# Reshaping a minibinder against a Nostoc TetR/AcrR domain

An arginine on one of the target's helices gave this site its character, offering a long hydrocarbon stem to lean against and a charged tip that can donate hydrogen bonds. The target was the C-terminal ligand-binding domain of a TetR/AcrR family transcriptional regulator from an unclassified Nostoc, and the binder was a 72-residue minibinder. All structures and changes in binding described here were computed, not measured.

Target sequence: MMHGVVYLVTNPDNPSSCLVAQSLLACADPDDPLHQELVERRAADELAIRDRFERAVSEGDLPPDADPTALARFVLTVNFGLSGQAASGASRTELLQVVQTALKACPILD

Starting binder: SSSDVVGILNFITKYFIKQGKKISDFKKLVELVAENPEADFEELVKKLKKLFKKLDLDPKEFEKLLKEHFNN

The binder's first helix lay along target residues Cys18, Ile49 and that arginine, Arg52, while its second ran from Phe53 past Leu103 to Gln100. Each mutant was made from the running best and compared with it. Swapped residues always belong to the binder, and their contact partners to the target.

## 1. Ile23Val

Ile23, on the second helix, sat among Phe53, Ala56, Asp61, Leu62 and Leu109. The mutant outperformed the starting design in silico and became the running best. Valine gave up Ala56 but kept the other partners and a backbone hydrogen bond to Asp61, while binder Thr13 gained a hydrogen bond to Asn79. The smaller branched side chain may have let the binder settle more comfortably.

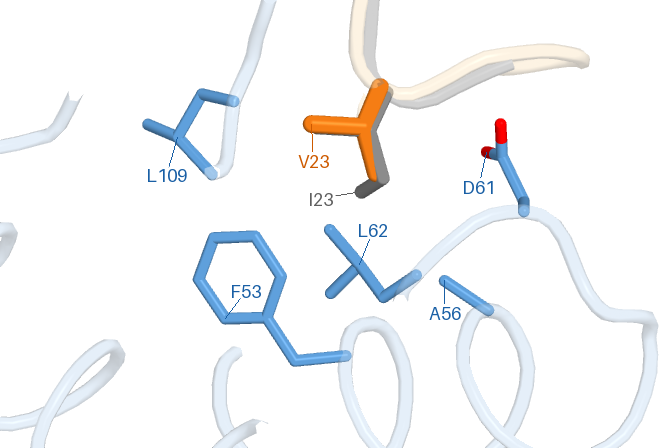
Ile23Val with target Phe53, Ala56, Asp61, Leu62 and Leu109, showing the old side chain in gray, the new in orange and the target's residues in blue. These views use one predicted model apiece and draw its polar contacts as dashes; the text goes by what most predictions agree on, which may be fewer bonds.

## 2. Lys27Asn

Lys27 lay across Leu103 and Leu109 and formed a salt bridge with Asp110. The swap was predicted to be strongly deleterious, and the mutant could not be placed reliably on the target. Short, neutral asparagine probably replaced neither lysine's nonpolar stem nor its charge.

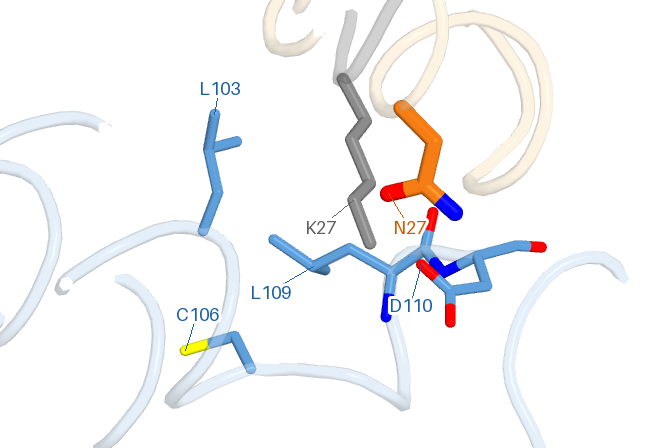
Lys27Asn, overlaid on the earlier pose, with target Leu103, Cys106, Leu109 and Asp110.

## 3. Phe16Asp + Ile17Trp

Phe16 rested against Arg52 and Phe53, and Ile17 against Ala48 and Ile49. Together the swaps underperformed in silico. Asp16 formed a salt bridge with Arg52 but lost Phe53, and Trp17 additionally reached Asp45, Arg52 and Arg55. Hydrogen bonds from binder Thr13 to Asn79 and binder Gly20 to Arg52 disappeared, suggesting that the new contacts came at the expense of the surrounding fit.

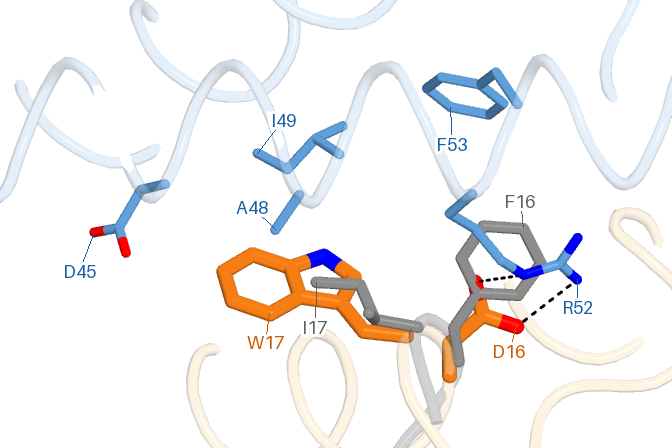
Phe16Asp + Ile17Trp with target Asp45, Ala48, Ile49, Arg52 and Phe53.

## 4. Ser24Asp

Ser24 only grazed Leu109 and Asp110. Aspartate here was predicted to be deleterious. It remained at the edge of Asp110, and binder Lys27 lost its packing against Leu103. A new negative charge may have repelled Asp110 or drawn the lysine aside.

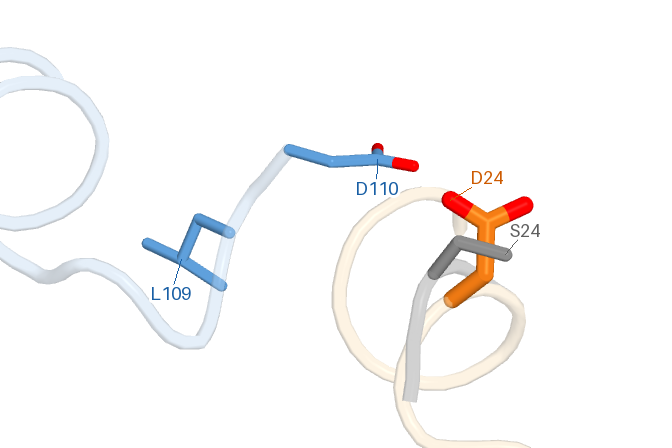
Ser24Asp with target Leu109 and Asp110.

## 5. Asn10Ser

Asn10 made slight contact with Asn79 and Ser83. The prediction for serine was neutral, leaving the running best unchanged. Ser10 had no lasting partner, so the asparagine had apparently contributed little in this design.

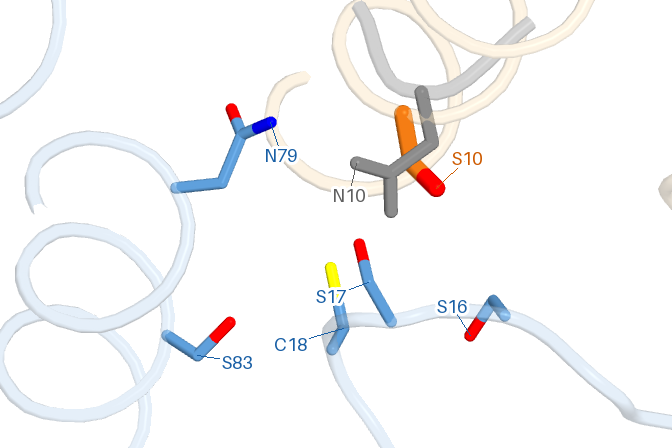
Asn10Ser with target Ser16, Ser17, Cys18, Asn79 and Ser83.

## 6. Ile17His + Glu35Gln

Ile17 covered Ala48 and Ile49, whereas Glu35 merely brushed Gln100. This mutant underperformed severely in silico, with no dependable binding pose. A polar ring may have suited the nonpolar patch poorly, although the swap at 35 could also have been responsible.

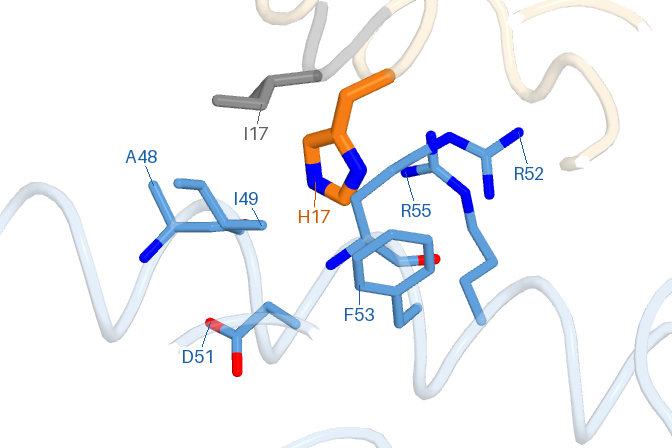
Ile17His, overlaid on the earlier pose, with target Ala48, Ile49, Asp51, Arg52, Phe53 and Arg55.

## 7. Ile17Val + Glu31Gln

Ile17 met Ala48 and Ile49, and Glu31 leaned on Leu103. The pair was predicted to be beneficial, and both swaps entered the running best. Each new residue kept its predecessor's partners, and binder Asn10 gained a hydrogen bond to Asn79. A compact valine may have fitted better, or a neutral amide may have been easier to hold against leucine; their effects were not separated.

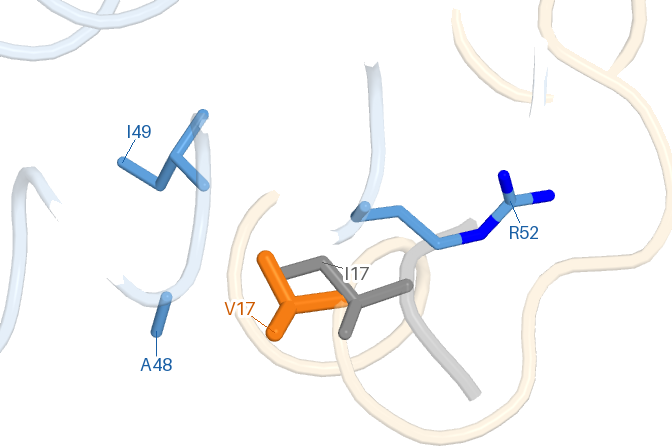
Ile17Val with target Ala48, Ile49 and Arg52.

## 8. Gln19Val + Gly20Glu

Gln19 had no regular partner, while the backbone of Gly20, in the following loop, hydrogen-bonded to Arg52 and Arg55. In silico, the mutant underperformed. Glu20 formed a salt bridge with Arg55 but lost those backbone bonds and approached the like-charged Glu59. Val19 picked up a backbone bond to Arg52 and binder Lys22 reached Asp61, but binder Asn10 and Phe26 lost Asn79 and Val75, respectively. The rearranged loop seemingly cost more than it gained.

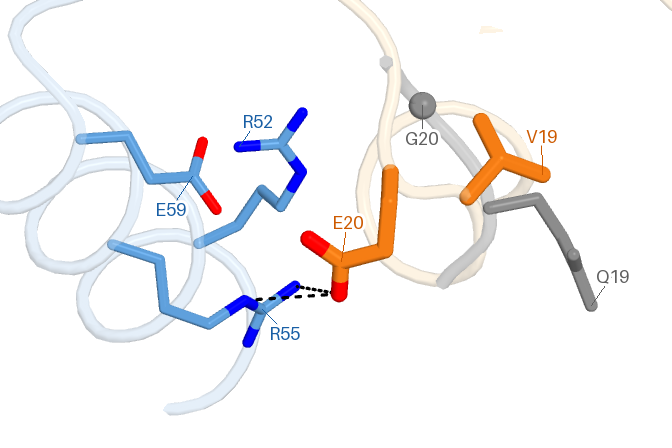
Gln19Val + Gly20Glu, with the old binder overlaid on the new pose, beside target Arg52, Arg55 and Glu59.

## 9. Gly7Thr

Gly7, in the first helix, had no consistent contact with the target. Threonine was predicted to be neutral and was not kept. It found no partner either, and the loss of binder Ser2's hydrogen bond to the Arg92 backbone apparently mattered little.

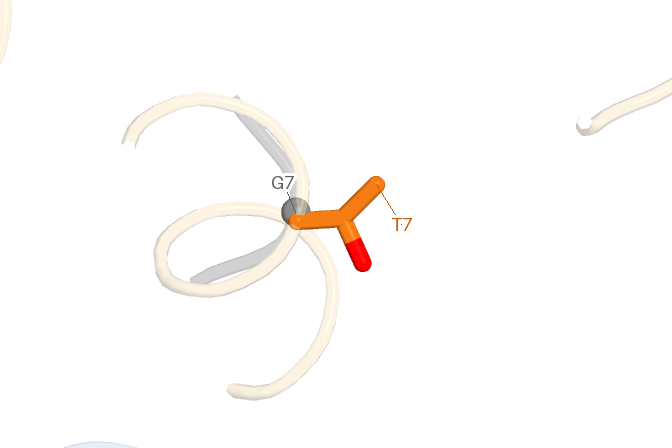
Gly7Thr, with no target residue near enough to draw.

## 10. Phe16Leu + Glu35Gln

Phe16 lay against Arg52 and Phe53, and Glu35 skimmed Gln100. A strongly deleterious effect was predicted. Leu16 kept the same partners and Gln35 had none, but binder Phe26, Gln31 and Ala34 lost Val75, Leu103 and Val99, respectively, as though the second helix had shifted. Losing the aromatic ring could have been responsible, but Glu35Gln had also been present in the sharp decline of mutant 6.

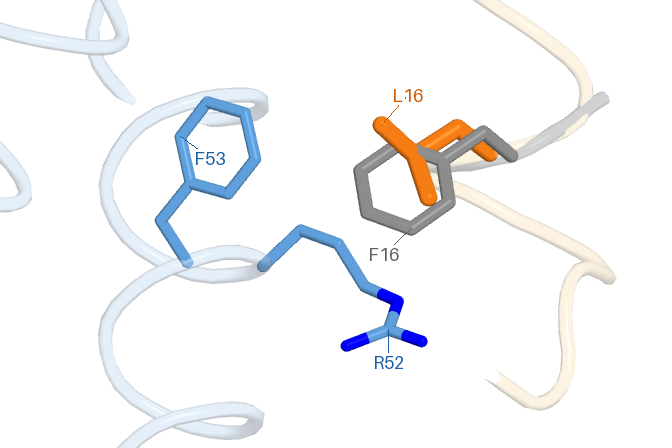
Phe16Leu with target Arg52 and Phe53.

## 11. Val30Ile + Val33Ala

Val30 pressed against Leu103, and Val33 lightly touched Leu96. The combination underperformed in silico. Both positions kept their partners, and binder Pro37 even gained Leu96, so the contacts did not explain the decline.

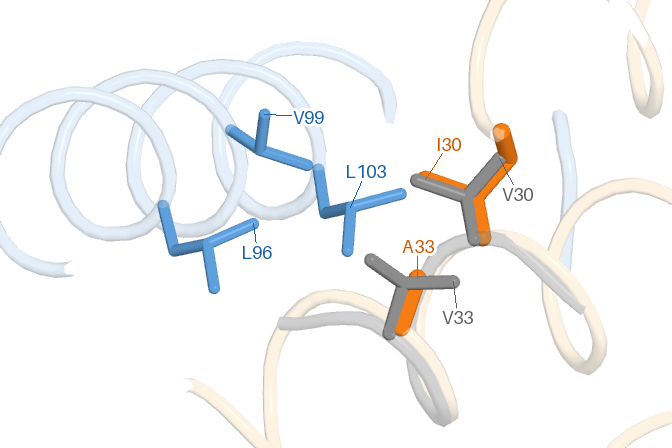
Val30Ile + Val33Ala with target Leu96, Val99 and Leu103.

## 12. Gly20Glu

Gly20 engaged Arg52 and Arg55 through its backbone. On its own, glutamate was predicted to be deleterious. It formed salt bridges with both arginines, and binder Val17 reached Arg52, but the backbone bonds vanished and binder Phe26 lost Val75. The charge pairs, with Glu59 nearby, probably failed to compensate for the lost backbone bonding.

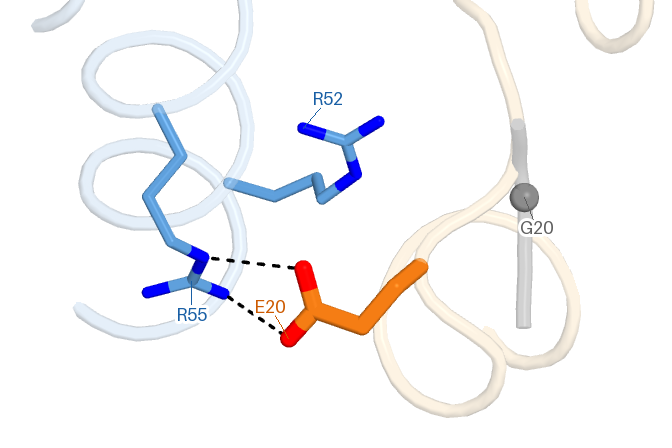
Gly20Glu with target Arg52 and Arg55.

## 13. Ser3Pro + Gly20Glu + Lys21Pro + Asp56Gly

Binder Ser3 and Asp56 had no persistent partners. The backbones of Gly20 and Lys21 bonded to Arg52, and Gly20 also to Arg55. The mutant outperformed the running best in silico, and all four swaps were carried forward.

Pro3 and Gly56 stayed off the interface, and binder Asn10 and Phe26 lost Asn79 and Val75. This time Glu20, although still near Glu59, kept the backbone bond to Arg52, lay along that residue and paired with Arg55. Pro21 also kept its backbone bond. Proline may have held the loop in a shape that accommodated glutamate, but its contribution was not isolated.

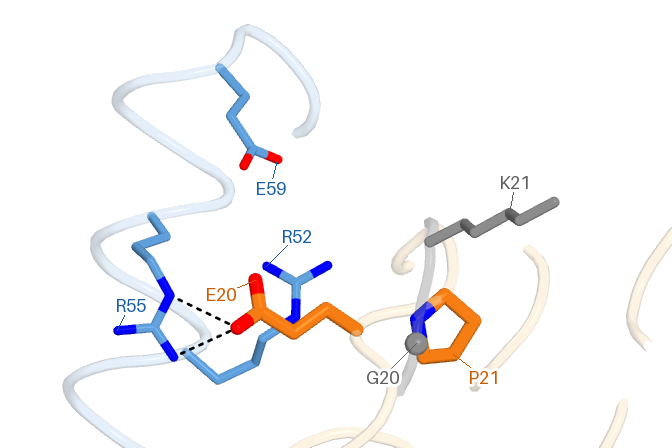
Gly20Glu + Lys21Pro with target Arg52, Arg55 and Glu59.

## 14. Asn10Gln + Glu20Gly + Val23Ile + Gln31Glu

Asn10 skirted Ser17, Cys18, Asn79 and Ser83, and Glu20 engaged Arg52 and Arg55. Val23 met Asp61, Leu62 and Leu109, and Gln31 met Leu103. The set was predicted to be deleterious. Gln10 hydrogen-bonded to Ser83 and Ile23 added Phe53 and Ala56, but Gly20 lacked the salt bridge and Glu31 scarcely reached Leu103. Binder Thr13 and Lys27 lost packing against Ile49 and Leu103. The return to isoleucine plausibly contributed, given mutant 1.

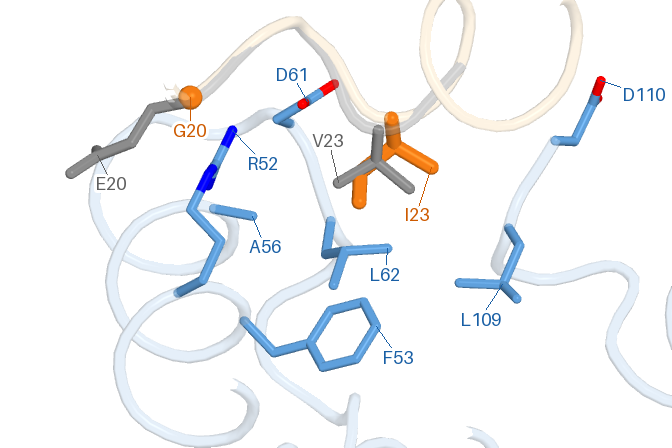
Glu20Gly + Val23Ile with target Arg52, Phe53, Ala56, Asp61, Leu62, Leu109 and Asp110.

## 15. Asn10His + Thr13Tyr + Glu20Asp + Val33Thr

Thr13 touched Ile49 and hydrogen-bonded to Asn79, and Glu20 engaged Arg52 and Arg55. Asn10 made only glancing contacts, as did Val33 with Leu96. This mutant underperformed by a wide margin in silico. Tyr13 reached Val75 but lost the hydrogen bond, and Asp20 paired with both arginines but lost its backbone bond. His10 had no partner, Thr33 remained marginal, and binder Val6 left Leu82 and Ser83. The bulky tyrosine may have displaced the first helix, though no single swap could be blamed.

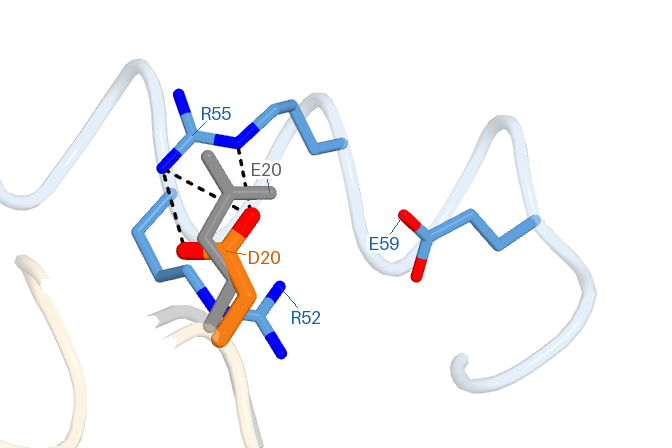
Glu20Asp with target Arg52, Arg55 and Glu59.

## 16. Leu9Ile + Pro21Gln

Leu9 grazed Leu82, Leu96 and Val99, and Pro21's backbone bonded to Arg52. The predicted effect was deleterious. Ile9 settled against Leu82, Gln21 kept the backbone bond and binder Asn10 regained Asn79. However, binder Glu20 no longer lay along Arg52, consistent with proline having shaped the loop.

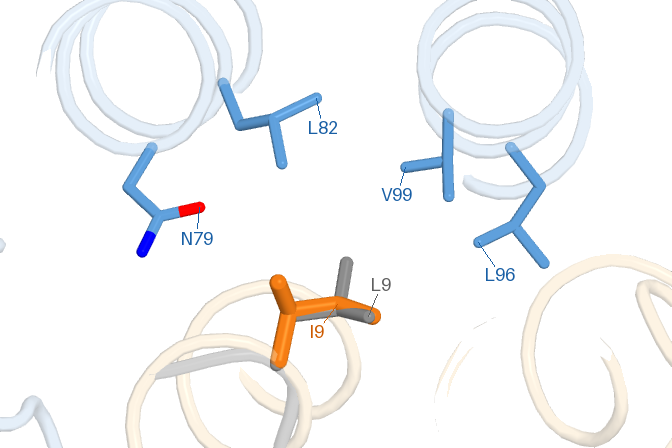
Leu9Ile with target Asn79, Leu82, Leu96 and Val99.

## 17. Asn10Gly + Ala34Val

Asn10 sat loosely near Ser17, Cys18, Asn79 and Ser83, while Ala34 nestled against Val99 and Gln100. The mutant underperformed in silico. Gly10 only brushed Ser17, and Val34 kept its partners, but binder Gln31 lost Leu103. Valine may have wedged the second helix outward, or glycine may have loosened the first.

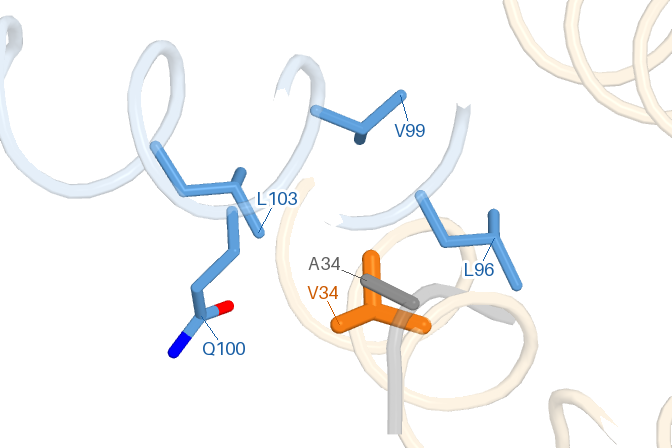
Ala34Val with target Leu96, Val99, Gln100 and Leu103.

## 18. Val5Glu + Val6Arg + Val23Thr + Asn72Ser

Val5 contacted Arg92 and Leu96; Val6, Cys18, Leu82 and Ser83; and Val23, Asp61, Leu62 and Leu109. Asn72 had no stable partner. These swaps were predicted to be deleterious. Glu5 formed a salt bridge with Arg92, Arg6 lay against Leu82 and Ala86, and Ser72 stayed free. Thr23 traded Leu109 for Phe53 and added a hydrogen bond to Asp61. Binder Ser24 and Lys27 gained bonds to the target backbone, but binder Ser2 and Thr13 lost their hydrogen bonds. Polar groups on largely nonpolar surfaces probably cost more than they returned.

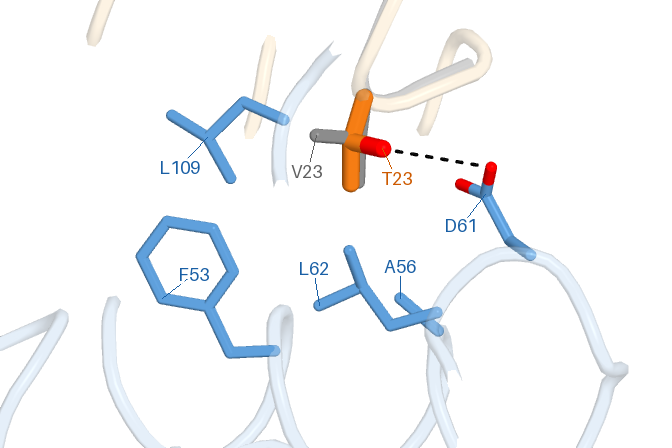
Val23Thr with target Phe53, Ala56, Asp61, Leu62 and Leu109.

## What the target wants from a binder

The best design was mutant 13, carrying Ser3Pro + Ile17Val + Gly20Glu + Lys21Pro + Val23Ile's reverse, Ile23Val, along with Glu31Gln + Asp56Gly. It far outperformed the start in silico, and its interface was predicted with confidence.

Final binder: SSPDVVGILNFITKYFVKQEPKVSDFKKLVQLVAENPEADFEELVKKLKKLFKKLGLDPKEFEKLLKEHFNN

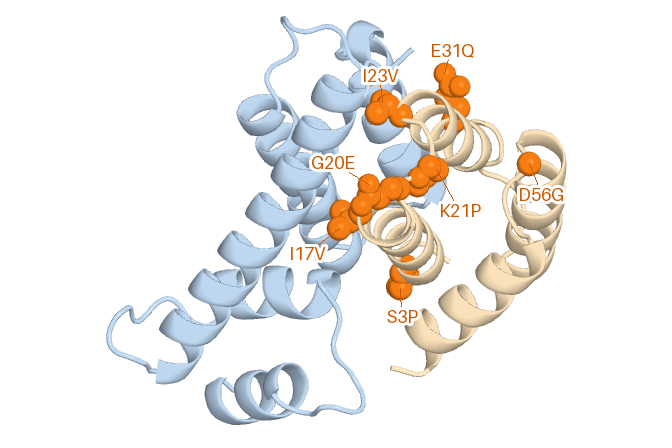
The whole final complex, with the target in pale blue, the binder in pale orange and side chains changed from the start as orange spheres.

The predictions favored compact nonpolar binder residues: valine at 5 against Leu96, at 6 against Leu82, at 17 against Ala48 and Ile49, at 23 against Leu62 and Leu109, and at 30 against Leu103, with alanine at 34 against Val99. Binder Phe16 lay against Arg52 and Phe53, and Gln31 against Leu103. Of these, only the preference at 23 rested on a lone swap.

Among polar features, they favored a long, positive side chain at 27 spanning Leu103 and Asp110, and a small hydroxyl-bearing residue at 13 facing Asn79. Target Arg52 was best met by the binder's backbone at 16, 20 and 21, while Arg92 bonded to binder residues 2, 37 and 39. Glutamate at 20 appeared in an improved design only alongside Pro21, Pro3 and Gly56.

The predictions argued against shortening and neutralizing Lys27 or placing an acid at 24. Less certainly, they disfavored rings at 13 or 17, replacing Phe16 or Glu35, and charges at 5 and 6. Above all, they favored preserving close packing and backbone hydrogen bonds over trading them for extra salt bridges.